The starting design is a nanobody modelled against a flowering-plant protein containing an (S)-ureidoglycine aminohydrolase cupin domain, where it lies across strands and a short loop.

Target sequence: MASAFAFASGTSPSFLPSNSLKPKHSPLRRPLAPINIRSESMATEKLGIKVETNPSESKLSQLGVRQWPKWGCPPSKFPWTYSSKETCYLLEGKVKVYPEGSNDFVEINAGDLVEFPKGMSCTWEVSVAVDKHYKFE

Starting binder: QVQLQESGGGLVQAGGSLRLSCAGSGRTSSILIMAWFRQAPGKEREFVSSINWNTGDTVYRDSVKGRFTIARDNAANAVYLQMNSLKPEDTAVYYCAAVLYDYPGIYWGQGTQVTVSS

Backbone model:
Amino acid sequence: MASAFAFASGTSPSFLPSNSLKPKHSPLRRPLAPINIRSESMATEKLGIKVETNPSESKLSQLGVRQWPKWGCPPSKFPWTYSSKETCYLLEGKVKVYPEGSNDFVEINAGDLVEFPKGMSCTWEVSVAVDKHYKFE
Amino acid sequence: QVQLQESGGGLVQAGGSLRLSCAGSGRTSSILIMAWFRQAPGKEREFVSSINWNTGDTVYRDSVKGRFTIARDNAANAVYLQMNSLKPEDTAVYYCAAVLYDYPGIYWGQGTQVTVSS
């Protein structure tokens, strides 16, 4: 998805980031009730995909995550190839990522900071609509 | 940019059927996913079904599985939603949506009203 077009064009329209074109969330996507999320950050690596669950806000700020471009999709199933390493942070979503040649998967969820390795081909199986920040290296 | 136009909505009795159509124009060669969403009065827009433009893989909201079928016609740049066994709770404005793989964001149609009378 993002890797092929971001690199091929070299002139990606700066005015088409997902945050300007997608329908804004319903009013319910603003925090409706403060939920004290104190879960510890956990980092794992499976099938070449690194997942850090609930990274601290200081880490997200240090990385500049919320300044990265946005992308999203509805529940869907699609193949994808990463022509460069992608790091993304899911604001919303639930996805099973199946690397090519494997029947096993990595599940990524809202609150996950995820790194996909350069050269991976996979299938995304999206069960909850995705809203994410992403960056290529 | 993609432009989407829905049609086929209307009034139908419970247990009846309707077929919605969505015609796409513009940058249709970049479509990754076509989808249907719906919004009832006073409710949030909710996902109904999606289809991968190239592979034909489909996803359905649980409450419509077995009753609704999404289909694509790549040559016509169109997606359809066959809605069978309609219930009053299916009453909503139905929106066509497209996700492109080379541009961020979701492109939306203007919607078509479906009303299921009991």

Numbering is sequential along each chain, with no antibody scheme. The binder's framework residues F37 and F47 cover the target's P74–P75 loop. In CDR1, L32 meets target W71 and F78, and I33 meets target S76. In CDR2, S50 and N52 hydrogen-bond to the target backbone at P75 and K77, respectively. In CDR3, V99 rests against target W71, C73 and P74, and Y101 against target W80. All structures and shifts in binding here are computed, not measured.

Each mutant is built from and compared with the template, the best design so far.

Could W53F, N54L, Y101R and Y103P together cost the binder some grip? Yes, the predicted grip loosens greatly. CDR2 positions 53 and 54 have no steady contact before or after. R101 keeps tyrosine's contact with target W80, while P103 loses a faint touch on target W71. The pose shifts and even adds contacts elsewhere, so the contacts leave the loss unexplained.

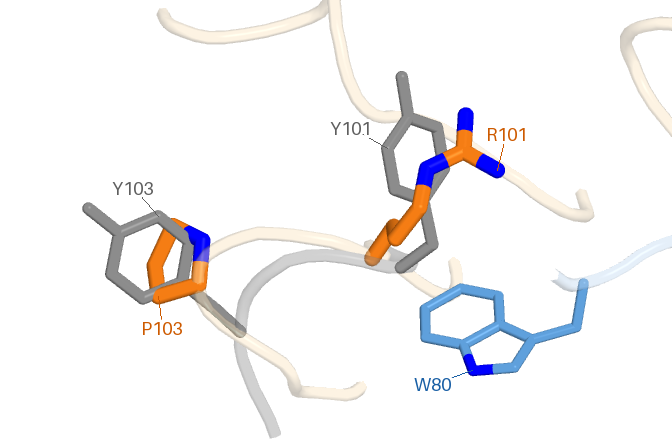
Y101R and Y103P near target W80, with the old binder laid onto the new pose, old side chains gray, new ones orange and target residues blue. Each close-up shows one of several predicted models, with close polar atoms joined by dashes; a bond that most other predictions lack is treated as absent in the text.

Should the N52S mutant bind worse than the template? No, it is predicted to bind better, and it becomes the template. This CDR2 position trades its hydrogen bond to target K77 for contact with target F78, which binder I33 now reaches too. The smaller serine may let the binder settle against that ring.

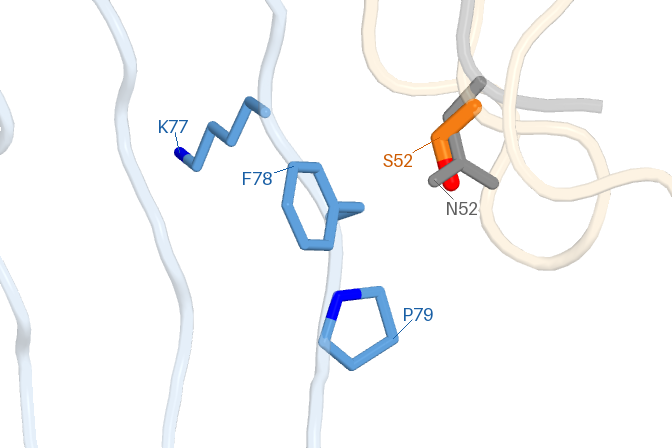
N52S with target K77, F78 and P79.

If the I106T mutant were made, would it lose grip? No, its modelled grip is about the same, and the template stands. In CDR3, isoleucine has no steady partner, whereas threonine meets target F7 in a shifted pose, apparently to little effect.

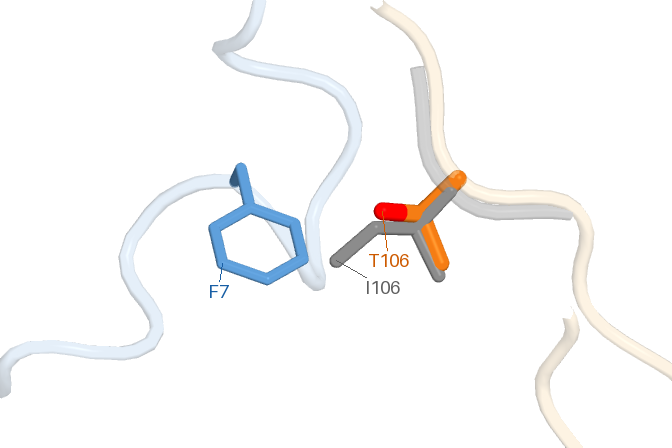
I106T beside target F7, with the old binder laid onto the new pose.

Could T55F, D57Y, L100M and Y101M weaken the binder's hold? No, the computed hold stays much as before, and the changes are not kept. F55 still meets target P79, and Y57 spans target K77 and P79. M100 grazes target W71, while M101 keeps target W80 and adds a backbone hydrogen bond with target A4. Binder S52 also bonds to the backbone of target K77, yet these additions bring no net gain.

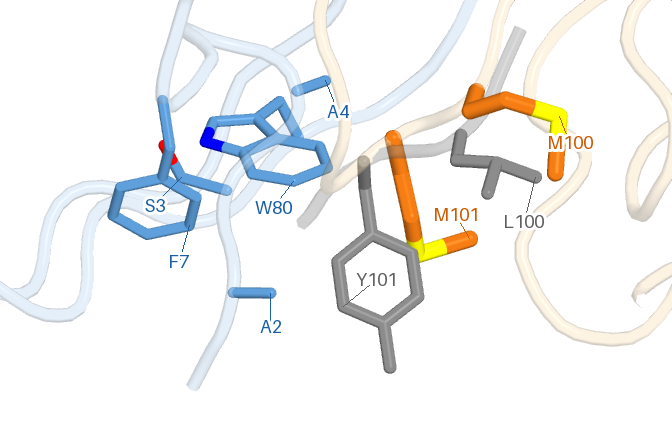
Y101M and L100M with target A4, F7 and W80.

Is I33Y expected to bind worse than the template? Yes, far worse. This CDR1 isoleucine nestles against target S76 and F78, and with tyrosine the binder cannot be placed reliably. The ring is plausibly too large for the space.

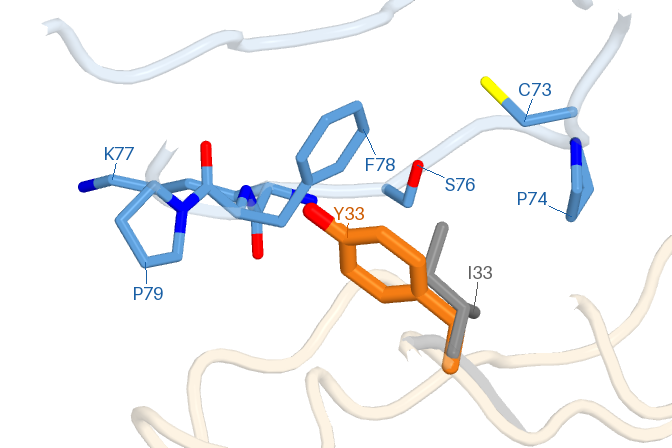
I33Y laid onto the template's pose, near target S76, K77 and F78.

Would a binder carrying only Y101R lose grip? No, its predicted grip is about level, so the template stays. The pose shifts, but arginine lies against target W80 as tyrosine does, suggesting that its long chain can stand in for the ring.

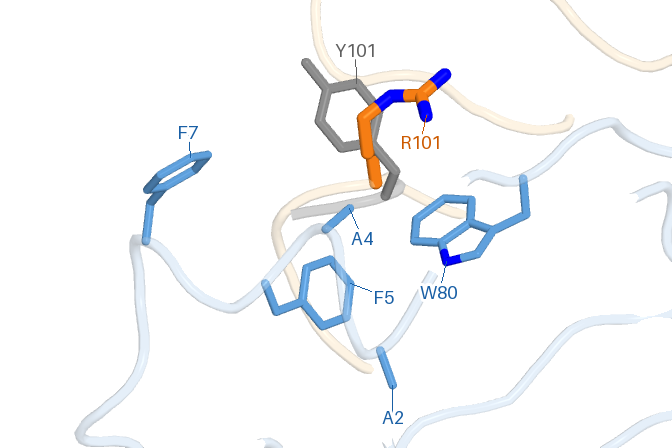
Y101R with target F5, F7 and W80.

Could I33M, S50I, L100I and Y101S loosen the grip? Yes, the modelled grip falls sharply. In the template, I33 touches target S76 and F78, S50 bonds to target P75, L100 brushes target F7 and W71, and Y101 meets target W80. The mutant has no trustworthy pose, and this result alone cannot single out a cause.

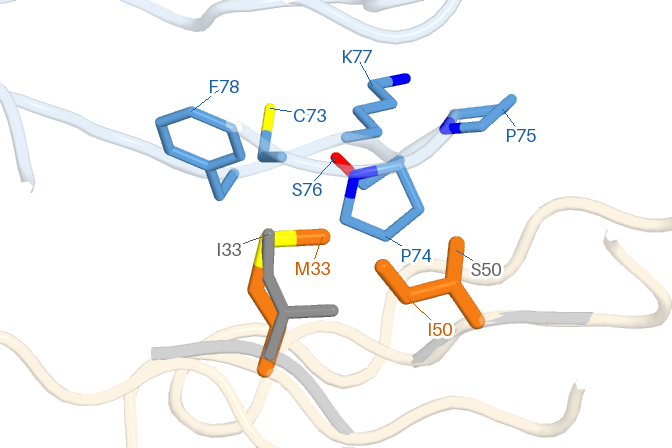
I33M and S50I laid onto the template's pose, near target P75, S76 and F78.

Should S50I by itself bind worse than the template? Yes, far worse in the prediction. Isoleucine lacks the hydroxyl that serine offers to the backbone of target P75, and no dependable pose emerges. The lost bond, the added bulk or both may be responsible, and this change could suffice to explain the previous mutant.

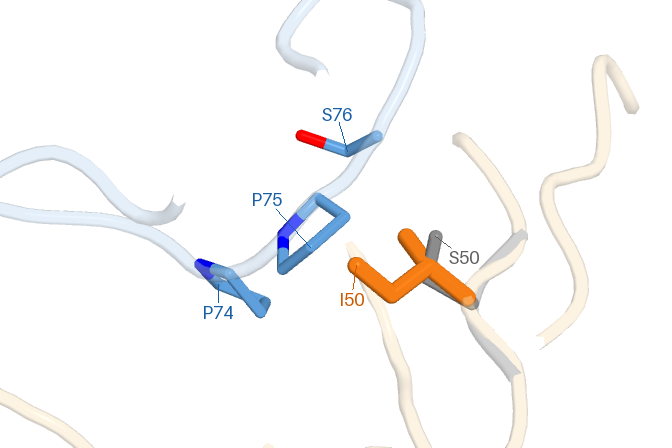
S50I laid onto the template's pose, beside target P74, P75 and S76.

If L32K, L100A, Y101Q and Y103L were combined, would the binder lose grip? Yes, it is predicted to lose a great deal. As the pose shifts, position 32 leaves target F78 for W80. A100 still skims target W71, Q101 keeps target W80, and L103 loses a slight touch on target F7. Putting a charge in place of leucine beside an aromatic ring may be costly, though that change is not isolated.

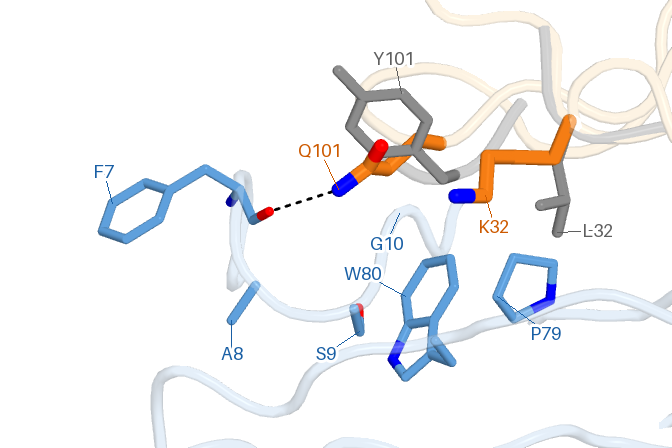
Y101Q and L32K near target P79 and W80, with the old binder laid onto the new pose.

Could Y101I cost the binder some of its hold? No, the computed hold is about the same, and the template remains. Isoleucine also leans on target W80 in a shifted pose, so that contact seems not to require an aromatic partner.

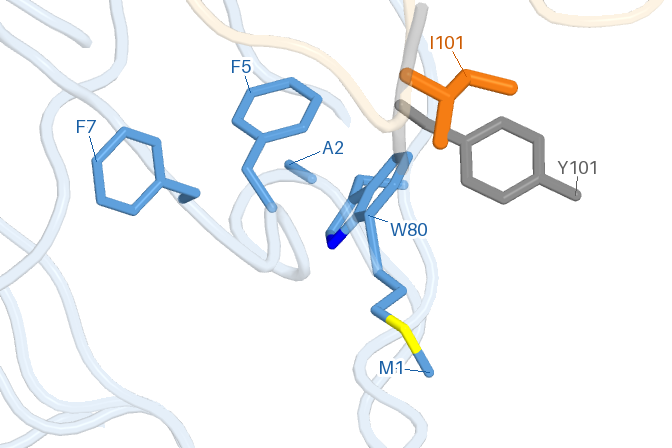
Y101I with target F5, F7 and W80.

Is the I106V mutant expected to bind worse than the template? No, about the same, and it is not carried forward. Valine picks up target F15 where isoleucine has no steady contact. Again, reaching the target's N-terminal stretch appears to count for little.

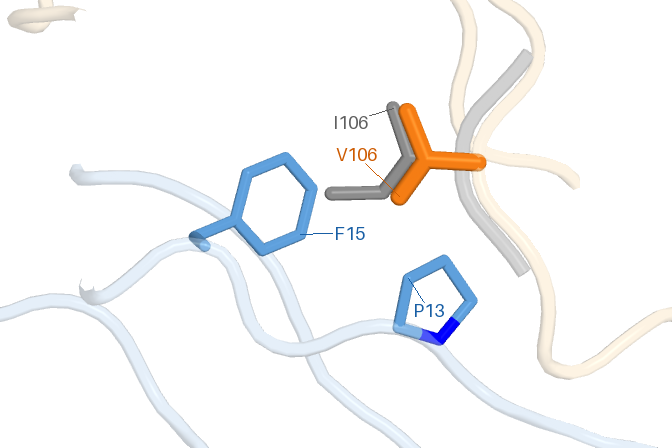
I106V near target P13 and F15, with the old binder laid onto the new pose.

Would a mutant with T58A, Y101R, Y103P and G105K lose grip? No, its predicted grip tightens, and all four changes enter the template. A58, P103 and K105 make no steady contact, but the pose shifts and binder P104 gains target W71. Where tyrosine meets only target W80, R101 touches both W71 and W80 and forms a salt bridge with target E86, despite the like charge of target K132 nearby. Since Y101R alone gives neither the bridge nor a gain, its companions may help position the arginine.

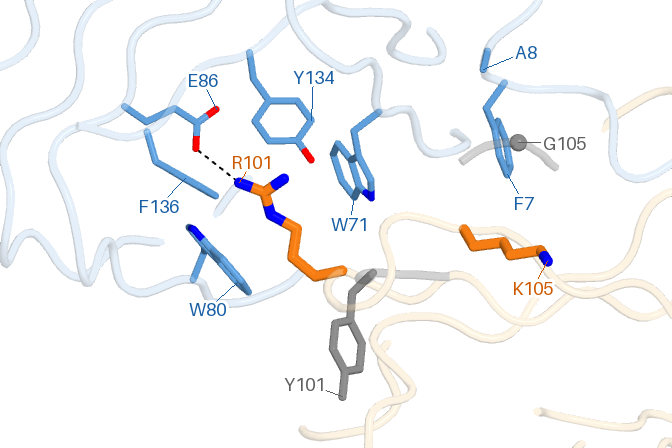
Y101R and G105K with target W71, W80 and E86.

Could L32M, S50D, T55D and D57Q weaken this new template's grip? Yes, the modelled grip is far weaker. The template has L32 against target W71 and F78, S50 bonded to target P75, T55 on target P79 and D57 on target K77. The mutant's placement is uncertain. One possible cause is that charged aspartate cannot donate a hydrogen bond as serine can.

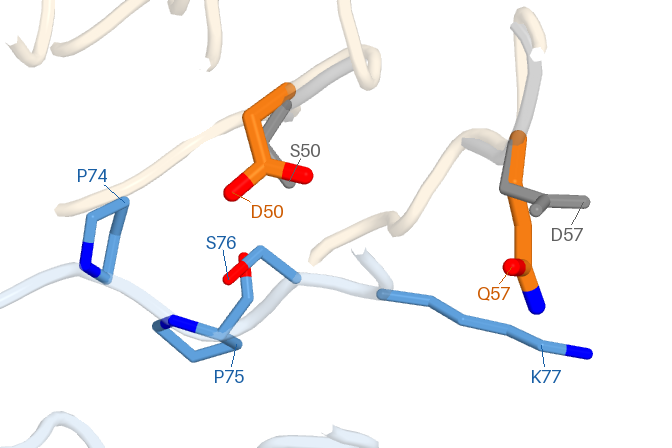
S50D and D57Q laid onto the template's pose, near target P75, S76 and K77.

Should S50R bind worse than the template? Yes, predicted binding is far worse. Serine's bond to target P75 is removed, and again no reliable pose results. With both a hydrophobic and a positive replacement faring badly on their own, the site probably needs a small hydrogen-bonding side chain.

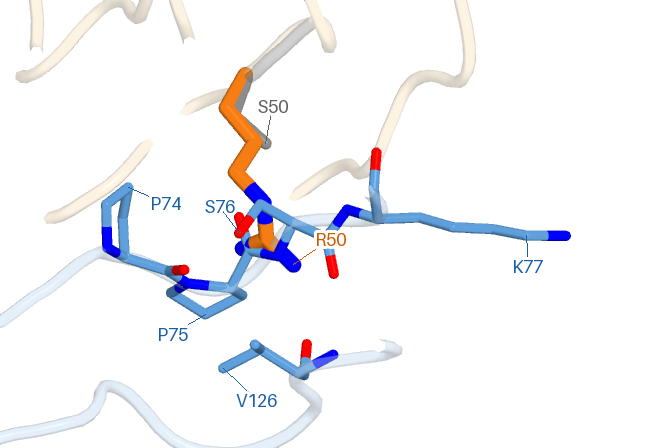
S50R laid onto the template's pose, near target P74, P75 and S76.

If L32F, S52N, R101Y and I106S were made together, would the grip suffer? Yes, the computed grip loosens severely. F32 keeps target W71 and F78, but N52 swaps target F78 for the K77 backbone, and Y101 gives up target W71 and E86. In the shifted pose, binder I33 loses target S76, and binder L100 loses a backbone hydrogen bond to target W71. S106 bonds to target S3 and joins binder A97 and W108 against target F7, which apparently does not compensate.

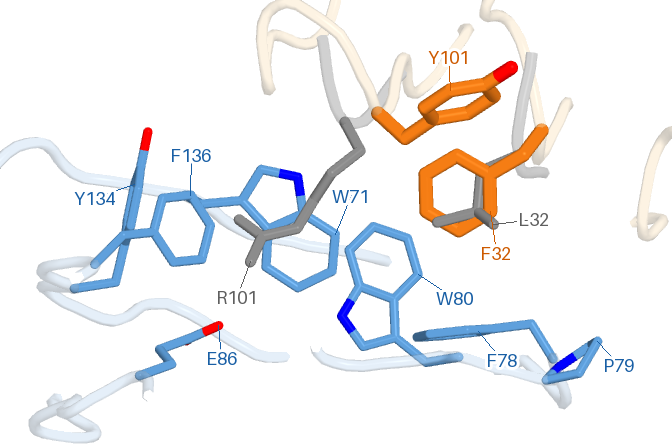
R101Y and L32F with target W71, F78, W80 and E86.

Could S52D, T55R, D57E and V99F cost the binder its hold? Yes, the predicted hold is far looser. The binder adopts a different pose, with D52 and E57 leaving target F78 and K77 for P79, and F99 leaving target P74 for W71 and F78. R55 hydrogen-bonds to target T81 and S121 and forms a salt bridge with target E100, but binder E57 sits near that same negative charge. The new contacts seem a poor exchange for the old arrangement, though no single change can be blamed.

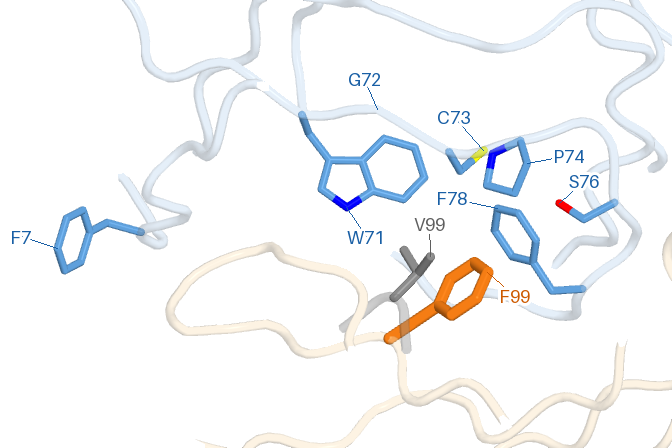
V99F with target W71, P74 and F78.

The best design overall carries N52S, T58A, Y101R, Y103P and G105K, and is predicted to bind far better than the start, with a confidently modelled interface.

Final binder: QVQLQESGGGLVQAGGSLRLSCAGSGRTSSILIMAWFRQAPGKEREFVSSISWNTGDAVYRDSVKGRFTIARDNAANAVYLQMNSLKPEDTAVYYCAAVLRDPPKIYWGQGTQVTVSS

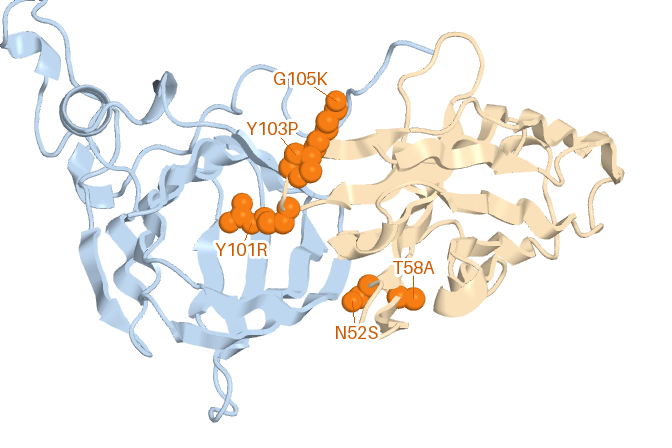
The whole final complex, with the target pale blue, the binder pale orange and the side chains that differ from the start as orange spheres.

The predictions favor a binder that fits closely along the target from W71 to W80. Hydrophobic binder residues F37, F47, V59 and V99 cover the target's P74–P75 loop, aliphatic L32 and I33 meet target F78, and T55 and D57 rest on target P79 and K77. Small serines are favored at binder positions 50, for the hydrogen bond to target P75, and 52, beside target F78. Binder position 101 tolerates tyrosine, isoleucine or arginine against target W80, but arginine reaches target W71 and E86 only in the design that also carries T58A, Y103P and G105K. The predictions argue against a large ring at binder position 33, against replacing S50 with bulky or charged residues, and against relying on extra contacts with the target's N-terminal stretch.